Target: type II toxin-antitoxin system VapC family toxin from Brevundimonas.

Target sequence: MTVYLDASVCVSLFVSDVHTTRVRAWFLTAPEVVVSRWTMAEYSSALARLRRAAIITGAEHQAAELAFDQWMTILGPPISLTDMDMILARDLCREDGSIRTPDALHICVASRLDLRLASLDKDQLQVASRHGLSVIDL

Starting binder: MSSEEERRKIRAIIDLLEILLEEEDLSPEEKRDILLKFIDDENIPDEFFRKVKEVLENAEDNNDGTFEIFQAQILRTLRRKLRES

The predicted pose of the binder on its target:
Amino acid sequence: MTVYLDASVCVSLFVSDVHTTRVRAWFLTAPEVVVSRWTMAEYSSALARLRRAAIITGAEHQAAELAFDQWMTILGPPISLTDMDMILARDLCREDGSIRTPDALHICVASRLDLRLASLDKDQLQVASRHGLSVIDL
Amino acid sequence: MSSEEERRKIRAIIDLLEILLEEEDLSPEEKRDILLKFIDDENIPDEFFRKVKEVLENAEDNNDGTFEIFQAQILRTLRRKLRES
Repeated sequence: MTVYLDASVCVSLFVSDVHTTRVRAWFLTAPEVVVSRWTMAEYSSALARLRRAAIITGAEHQAAELAFDQWMTILGPPISLTDMDMILARDLCREDGSIRTPDALHICVASRLDLRLASLDKDQLQVASRHGLSVIDL
Repeated sequence: MSSEEERRKIRAIIDLLEILLEEEDLSPEEKRDILLKFIDDENIPDEFFRKVKEVLENAEDNNDGTFEIFQAQILRTLRRKLRES
């Protein structure tokens, strides 16, 4: 069953953090993976945030953006979002007050395509599981 | 190139990738160069392989393990191609 990656997983793949060793080890033997255009947008936003906070250098920022683009070339086209994803993400946030829109969108895209959700965020995975998604807790 | 010949070449690249991912005595760059040369020699006329060659030619392993991530992704995609062919 194909696995949908949220941005947090992608950041740990290409930026060294406390999760990188575990996430990379999982990735080496993972089933098919996909990302969405939302994953891509959130990835670059997260990198910019890390750079602004001086957690990564300018060189590390450029390297992570390049590596992600090169990976996308091999991986293939990302999943496009739909208006229904936005509508259902709004509904999810109304039903489950602990989830914010970025995380809700990942759940809605993964749910629409019957994908497993891989994430580093236990709260997001709990919400996903409550709504019937198969999850991978990294 | 026949479909059967292409399948054999893809299987050979899969076998090489499985070996390289387990190999501990080669640098990431050495693994990249071996893989790139092998793919180039097989000369499979498929857009995916053109993209793979371009990535491997231009990639730098600046973030420790980037080549390994690319190799794992190539392996996964080739296994899928073989299943679907």

Every structure and every effect on binding described here is computed, not measured.

## Mutant 1

Against the starting sequence, p.Arg76Ser likely wins on binding. Arg76, in the binder's helix 4, hydrogen-bonds to the backbone of target Phe27 and Ala30 and lies against Phe27, Pro31 and Glu32. Serine keeps only a contact with Ala30, but binder Gln73 now reaches target Phe27 and binder Leu75 reaches Ala30. The salt bridge to target Glu32 passes from binder Arg80 to Arg83. A small side chain may let the helix settle closer. This becomes the parent sequence.

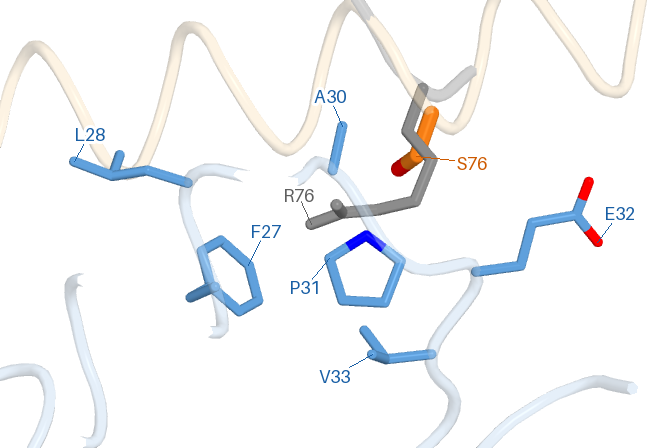
p.Arg76Ser near target Phe27, Ala30, Pro31 and Glu32, with the old side chain gray, the new one orange and target residues blue. The close-ups each come from a single predicted structure, whose polar contacts are dashed; the text follows the consensus of the predictions, so the two can differ.

## Mutant 2

The p.Phe48Leu/p.Lys51Leu/p.Gln73Trp/p.Ser76Tyr mutant's affinity is estimated to be far below that of the parent sequence. In the parent, helix 3 residues Phe48 and Lys51 meet target Ile74 and graze Thr73, respectively. Binder Gln73 hydrogen-bonds to target Trp71 amid Phe27, Ile74 and Leu75. The mutant has no reliable bound arrangement, perhaps because two large rings crowd the face of helix 4.

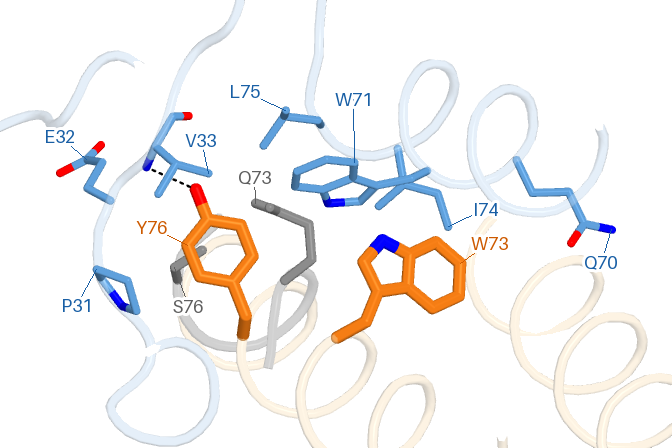
p.Gln73Trp/p.Ser76Tyr near target Pro31, Glu32, Trp71 and Leu75.

## Mutant 3

Assuming the binder acquires p.Phe48Met/p.Gln73Tyr/p.Ile74Met/p.Arg79Glu, the complex is predicted to be much less stable. Binder Phe48 and Ile74 both rest on the target's Ile74, while binder Arg79 only brushes target Thr29 and Ala30. No dependable pose emerges. Replacing Gln73 while making two hydrophobic contacts more flexible could explain this, but the effects cannot be separated.

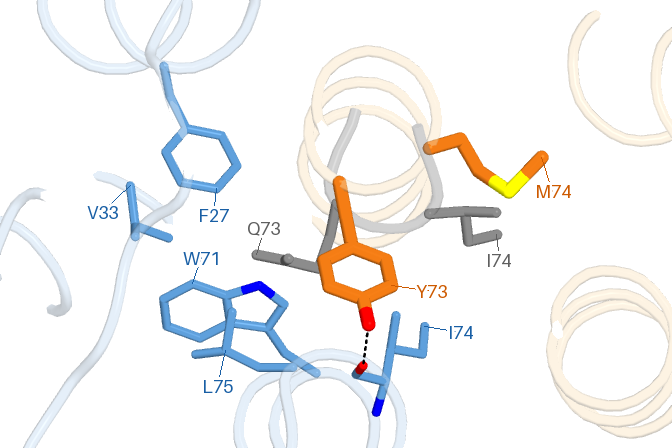
p.Gln73Tyr/p.Ile74Met near target Phe27, Trp71, Ile74 and Leu75.

## Mutant 4

With p.Arg50Lys, predicted binding stays about where it was. This helix 3 position makes no lasting target contact with either side chain, and the positive charge is preserved. The swap is not kept.

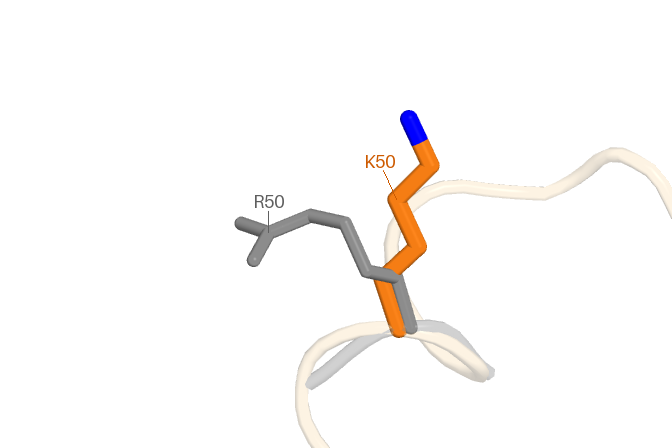
p.Arg50Lys, with no target residue close enough to draw.

## Mutant 5

Bearing p.Glu23Asp/p.Asn58Glu/p.Asp64Gly/p.Thr77Asn, the binder is predicted to bind more strongly. In helix 4, Thr77 only grazes target Ile74, whereas asparagine's amide hydrogen-bonds to its backbone. Binder Ser76 also gains a hydrogen bond, to the backbone of target Pro31.

The other sites change little. Loop position 23 stays off the interface, position 58 in helix 3 still skims target Gln70, and loop position 64 keeps its backbone hydrogen bond to target Arg24. The new bonds plausibly account for the gain, though no swap is isolated. All four enter the parent sequence.

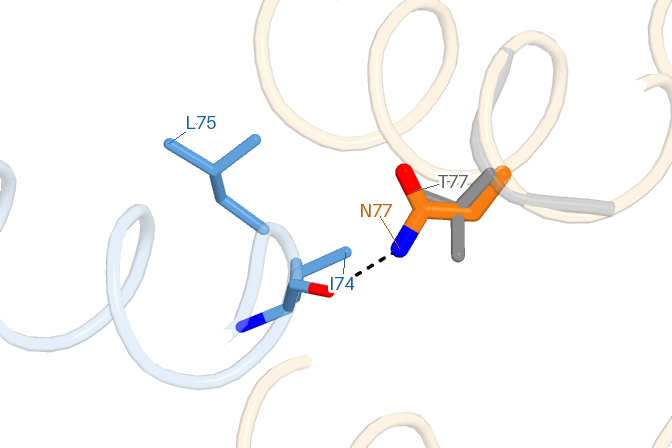
p.Thr77Asn beside target Ile74 and Leu75.

## Mutant 6

Against the parent sequence, p.Ala59Ile/p.Asn62Gln/p.Gly64Asn/p.Asn77His likely loses heavily on binding. His77 only brushes target Ile74 and Leu75, without asparagine's backbone bond. In the binder's loop, position 62 loses target Ala63, and Asn63 loses a hydrogen bond to the backbone of target Phe14. Positions 59 and 64 keep their contacts. Binder Ala72 gains target Ala30, which apparently cannot offset weaker anchoring at two separate sites.

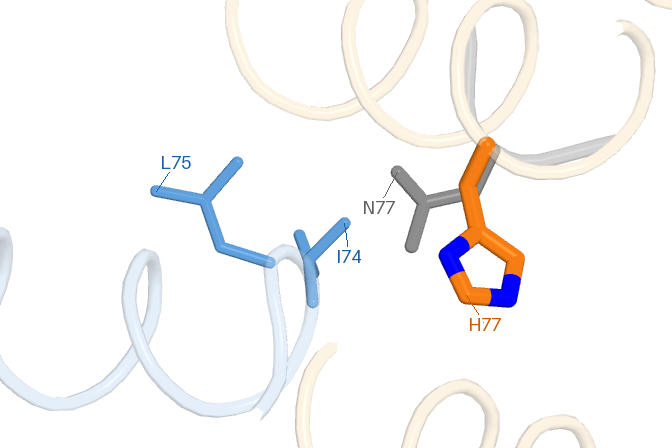
p.Asn77His beside target Ile74 and Leu75.

## Mutant 7

Affinity for p.Glu58Tyr/p.Asn62Lys/p.Asn77Asp/p.Arg83His is estimated to be much lower than for the parent sequence. Aspartate resembles asparagine in shape but cannot donate a hydrogen bond to a backbone carbonyl, and the bond to target Ile74 disappears. His83 gives up the salt bridge to target Glu32, which binder Arg80 takes over. Binder Leu75 and Ser76 lose their hold on target Ala30, and Ser76 its bond to Pro31.

Tyr58 and Lys62 make only glancing contact, while binder Asn63 gains a bond to the backbone of target Glu60. The losses along helix 4 seem to dominate.

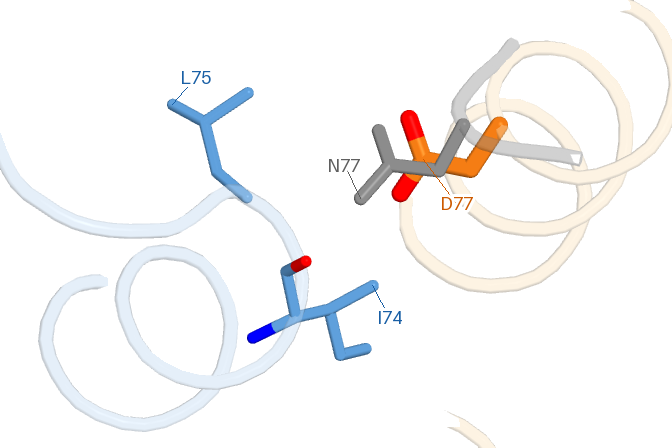
p.Asn77Asp beside target Ile74 and Leu75.

## Mutant 8

If the binder acquires p.Val55Ile/p.Gly64Asp/p.Gln73Leu/p.Ser76Trp, the complex is expected to be far less stable. Val55, in helix 3, normally sits against target Gln70, Thr73 and Ile74. The mutant cannot be placed on the target with confidence. Leucine cannot make Gln73's bond to target Trp71, and tryptophan may be too large for serine's spot beside target Ala30 and Pro31.

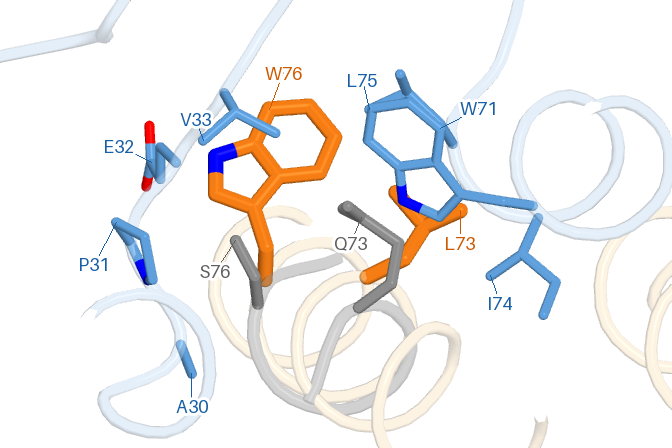
p.Ser76Trp/p.Gln73Leu laid onto the earlier design's pose, near target Ala30, Pro31, Trp71 and Leu75.

## Mutant 9

With p.Phe48Gln/p.Glu68Val/p.Ile69Lys/p.Ala72Val, predicted binding drops sharply. In the parent's helix 4, Ile69 nestles among target Leu13, Phe14, Arg24 and Phe27, Ala72 meets Phe27 and Leu28, and Glu68 lies on Leu28. The mutant's pose is uncertain. Lysine would put a positive charge in a largely hydrophobic patch next to an arginine, a plausible cost alongside losing Phe48's ring.

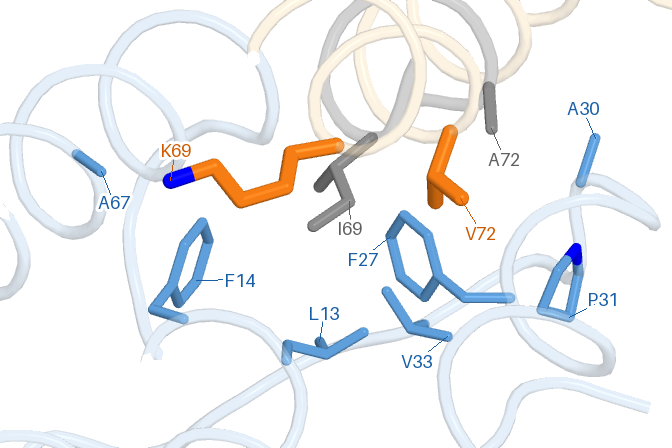
p.Ile69Lys/p.Ala72Val laid onto the earlier design's pose, near target Leu13, Phe14 and Phe27.

## Mutant 10

Carrying p.Glu58Met/p.Asn63Gln/p.Glu68Asp/p.Gln73Asn, the binder is modelled to bind less strongly. Asn73 retains the hydrogen bond to target Trp71 and adds one to the backbone of target Leu75, but no longer lies against target Ile74. Asp68 hardly reaches target Leu28, Gln63 loses the bond to target Phe14, and Met58 stays peripheral. Binder Phe70 and Ser76 pick up target Phe14 and Glu32, respectively. Side-chain length seems to matter even when the chemistry is conserved.

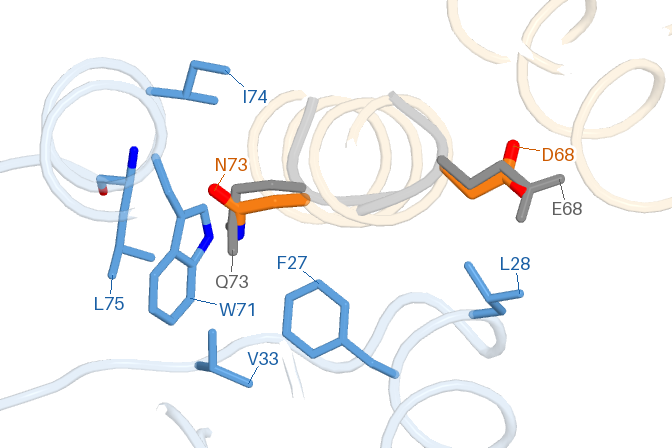
p.Gln73Asn/p.Glu68Asp near target Phe27, Leu28, Trp71 and Ile74.

## Mutant 11

Against the parent sequence, p.Thr66Leu/p.Glu68Leu/p.Gln73Phe/p.Ser76Met likely loses by a wide margin. Binder Thr66 has only slight contact with target Ala67 to give up, but Gln73 and Ser76 supply hydrogen bonds to target Trp71 and Pro31. No convincing complex is modelled. The larger, nonpolar replacements probably sacrifice those bonds and fit poorly.

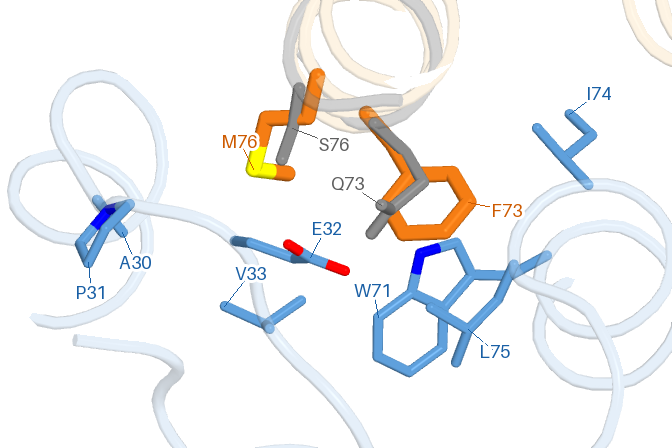
p.Gln73Phe/p.Ser76Met near target Ala30, Pro31, Trp71 and Leu75.

## Mutant 12

The p.Leu21Lys/p.Gly64Asp/p.Gln73Arg/p.Leu75Met mutant's estimated affinity is far lower than the parent's. Before the swaps, Leu21 in helix 1 grazes target Leu28, and binder Leu75 rests on target Ala30. Afterwards there is no trustworthy pose. Arginine can donate hydrogen bonds, but its length and charge may suit the hydrophobic surroundings of target Trp71 poorly.

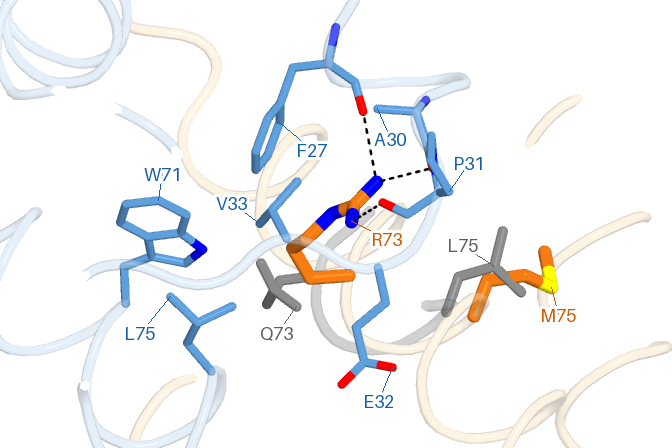
p.Gln73Arg/p.Leu75Met near target Phe27, Ala30 and Trp71.

## Mutant 13

Assuming the binder takes on p.Leu21Tyr/p.Glu68Gln/p.Ser76Arg/p.Asn77Thr, the complex is predicted to be less stable. Positions 76 and 77 revert to their starting residues. Arg76 regains its bonds to the backbone of target Phe27 and Ala30, and binder Arg80 pairs with target Glu32. However, binder Gln73 loses target Phe27, binder Leu75 loses Ala30, and Thr77 lacks the bond to target Ile74. Tyr21 gains on target Leu28 as Gln68 recedes from it. This fits the idea that a long residue at 76 holds its neighbours off the target.

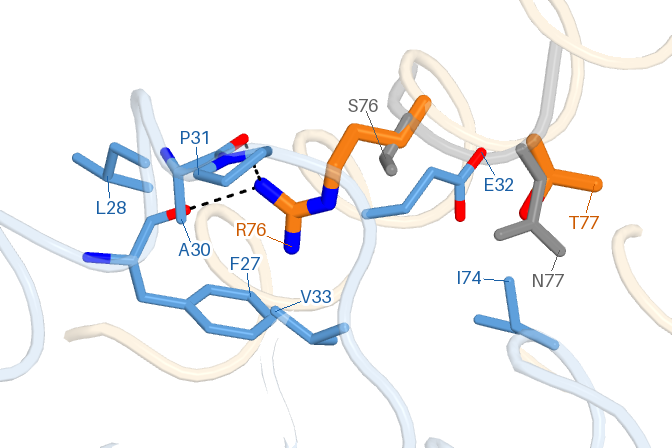
p.Ser76Arg/p.Asn77Thr near target Phe27, Ala30, Pro31 and Ile74.

## Mutant 14

With p.Lys51Ser/p.Val55Ala/p.Ala59Gln/p.Leu75Ile, computed binding goes down. The shorter Ser51 and Ala55 both stop packing against target Thr73, though Ala55 keeps Gln70 and Ile74. Binder Gln59 and Ile75 contact much what their predecessors did. Binder Asn62, Asn63 and Gln73 also lose target Ala63, Phe14 and Phe27, respectively. Trimming helix 3 may loosen the whole fit.

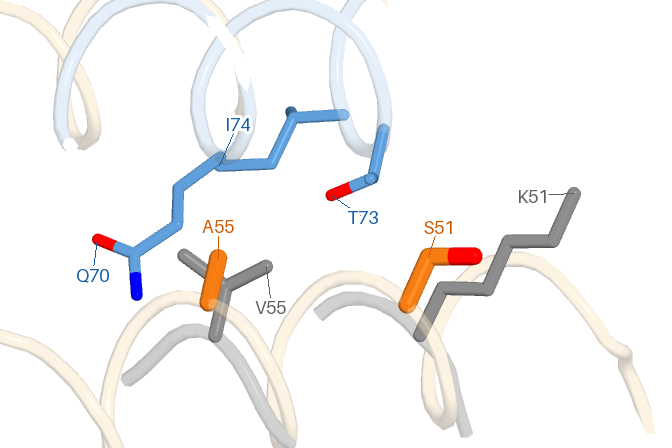
p.Val55Ala/p.Lys51Ser beside target Gln70, Thr73 and Ile74.

## Mutant 15

Bearing p.Asn63Leu/p.Glu68Leu/p.Gln73Tyr/p.Leu75Lys, the binder is expected to bind much less strongly. Its position on the target is unresolved, so any explanation rests on the parent's contacts. Leucine cannot make Asn63's bond to the backbone of target Phe14, tyrosine puts a ring in glutamine's place, and lysine brings a charge to the nonpolar contact with target Ala30.

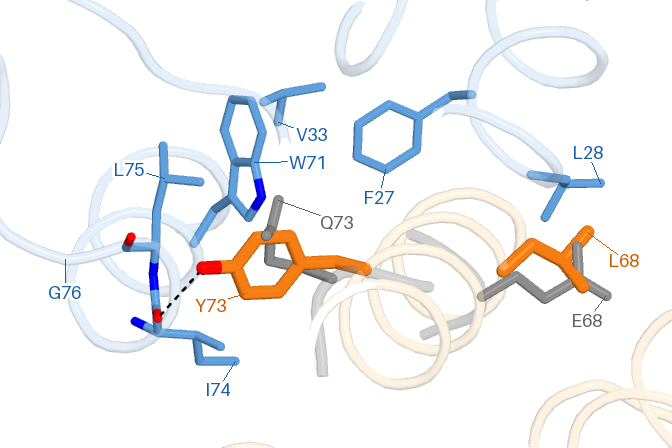
p.Gln73Tyr/p.Glu68Leu near target Phe27, Leu28 and Trp71.

## Mutant 16

Against the parent sequence, p.Glu42Gln likely ties on binding. Neither residue at this helix 2 position has a persistent target contact. Binder Asn63's bond to target Phe14 disappears, which suggests that it is not essential on its own. The swap is not kept.

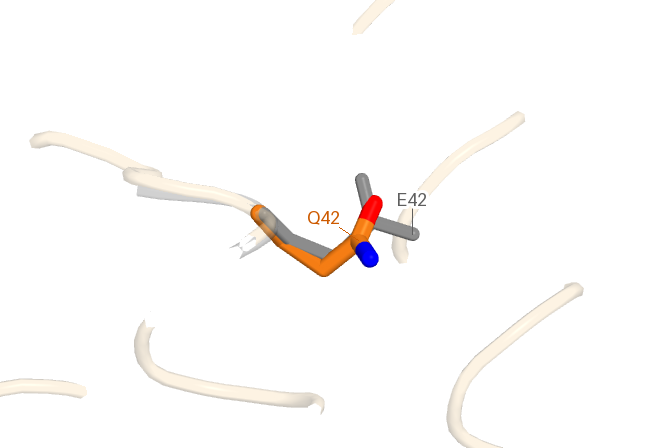
p.Glu42Gln, with no target residue near enough to show.

## Mutant 17

The affinity of p.Phe48Trp/p.Ala59Glu/p.Gln73Leu/p.Leu75Val is estimated to be far below that of the parent sequence. Leu73 touches the same target residues as glutamine but lacks the hydrogen bond to Trp71, and binder Asn62 loses target Ala63. Glu59 and Val75 keep their predecessors' contacts. Trp48 adds a bond to the backbone of target Ile74, and binder Val52, Ala72 and Ser76 gain contacts too. Leaving Trp71 without its polar partner may outweigh these gains, though the contacts do not fully explain so large a drop.

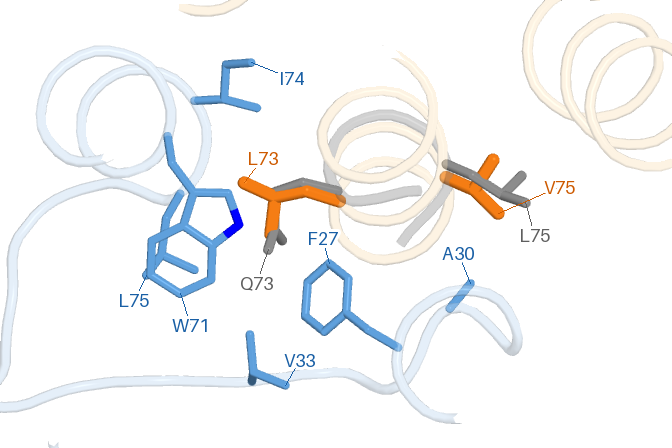
p.Gln73Leu/p.Leu75Val near target Phe27, Ala30 and Trp71.

## The resulting design

The best design is mutant 5, which carries p.Glu23Asp/p.Asn58Glu/p.Asp64Gly/p.Arg76Ser/p.Thr77Asn relative to the start. It is predicted to bind far better than the starting binder, with a confidently modelled interface.

Final binder: MSSEEERRKIRAIIDLLEILLEDEDLSPEEKRDILLKFIDDENIPDEFFRKVKEVLEEAEDNNGGTFEIFQAQILSNLRRKLRES

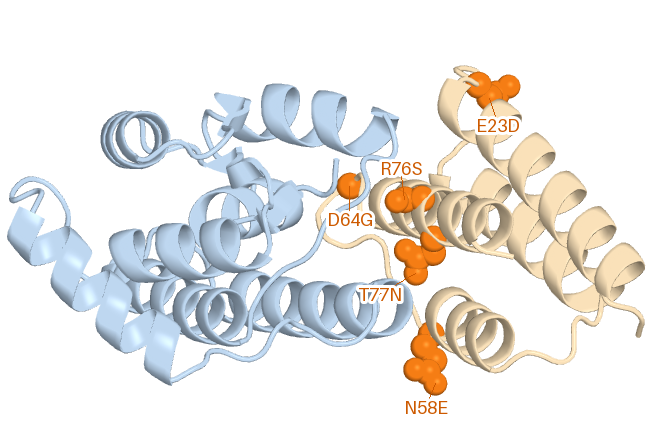
The final complex, with the target pale blue, the binder pale orange and side chains that differ from the start as orange spheres.

## What this target wants

The predictions favor a hydrophobic face on helix 4. Binder Ile69 and Ala72 cover the patch around target Phe14, Phe27 and Leu28, binder Phe70 and Ile74 meet the region around target Trp71 and Ile74, and binder Leu75 rests on target Ala30. From helix 3, Phe48, Lys51 and Val55 supply enough bulk to cover target Gln70, Thr73 and Ile74.

They also favor precisely sized polar residues in the binder: glutamine at 73 for target Trp71, a small serine at 76 beside Ala30 and Pro31, and asparagine at 77 for the Ile74 backbone. Binder Arg83 pairs with target Glu32, and the loop at 62–64 adds contacts with target Ala63, Phe14 and Arg24.

The changes to avoid appear to be replacing Gln73, enlarging position 76, losing the amide at 77, adding charge at 69 or 75, and shortening 51 and 55. These were all tried alongside other swaps, so their individual costs are inferred. Conservative swaps away from the interface, at 42 and 50, make little predicted difference.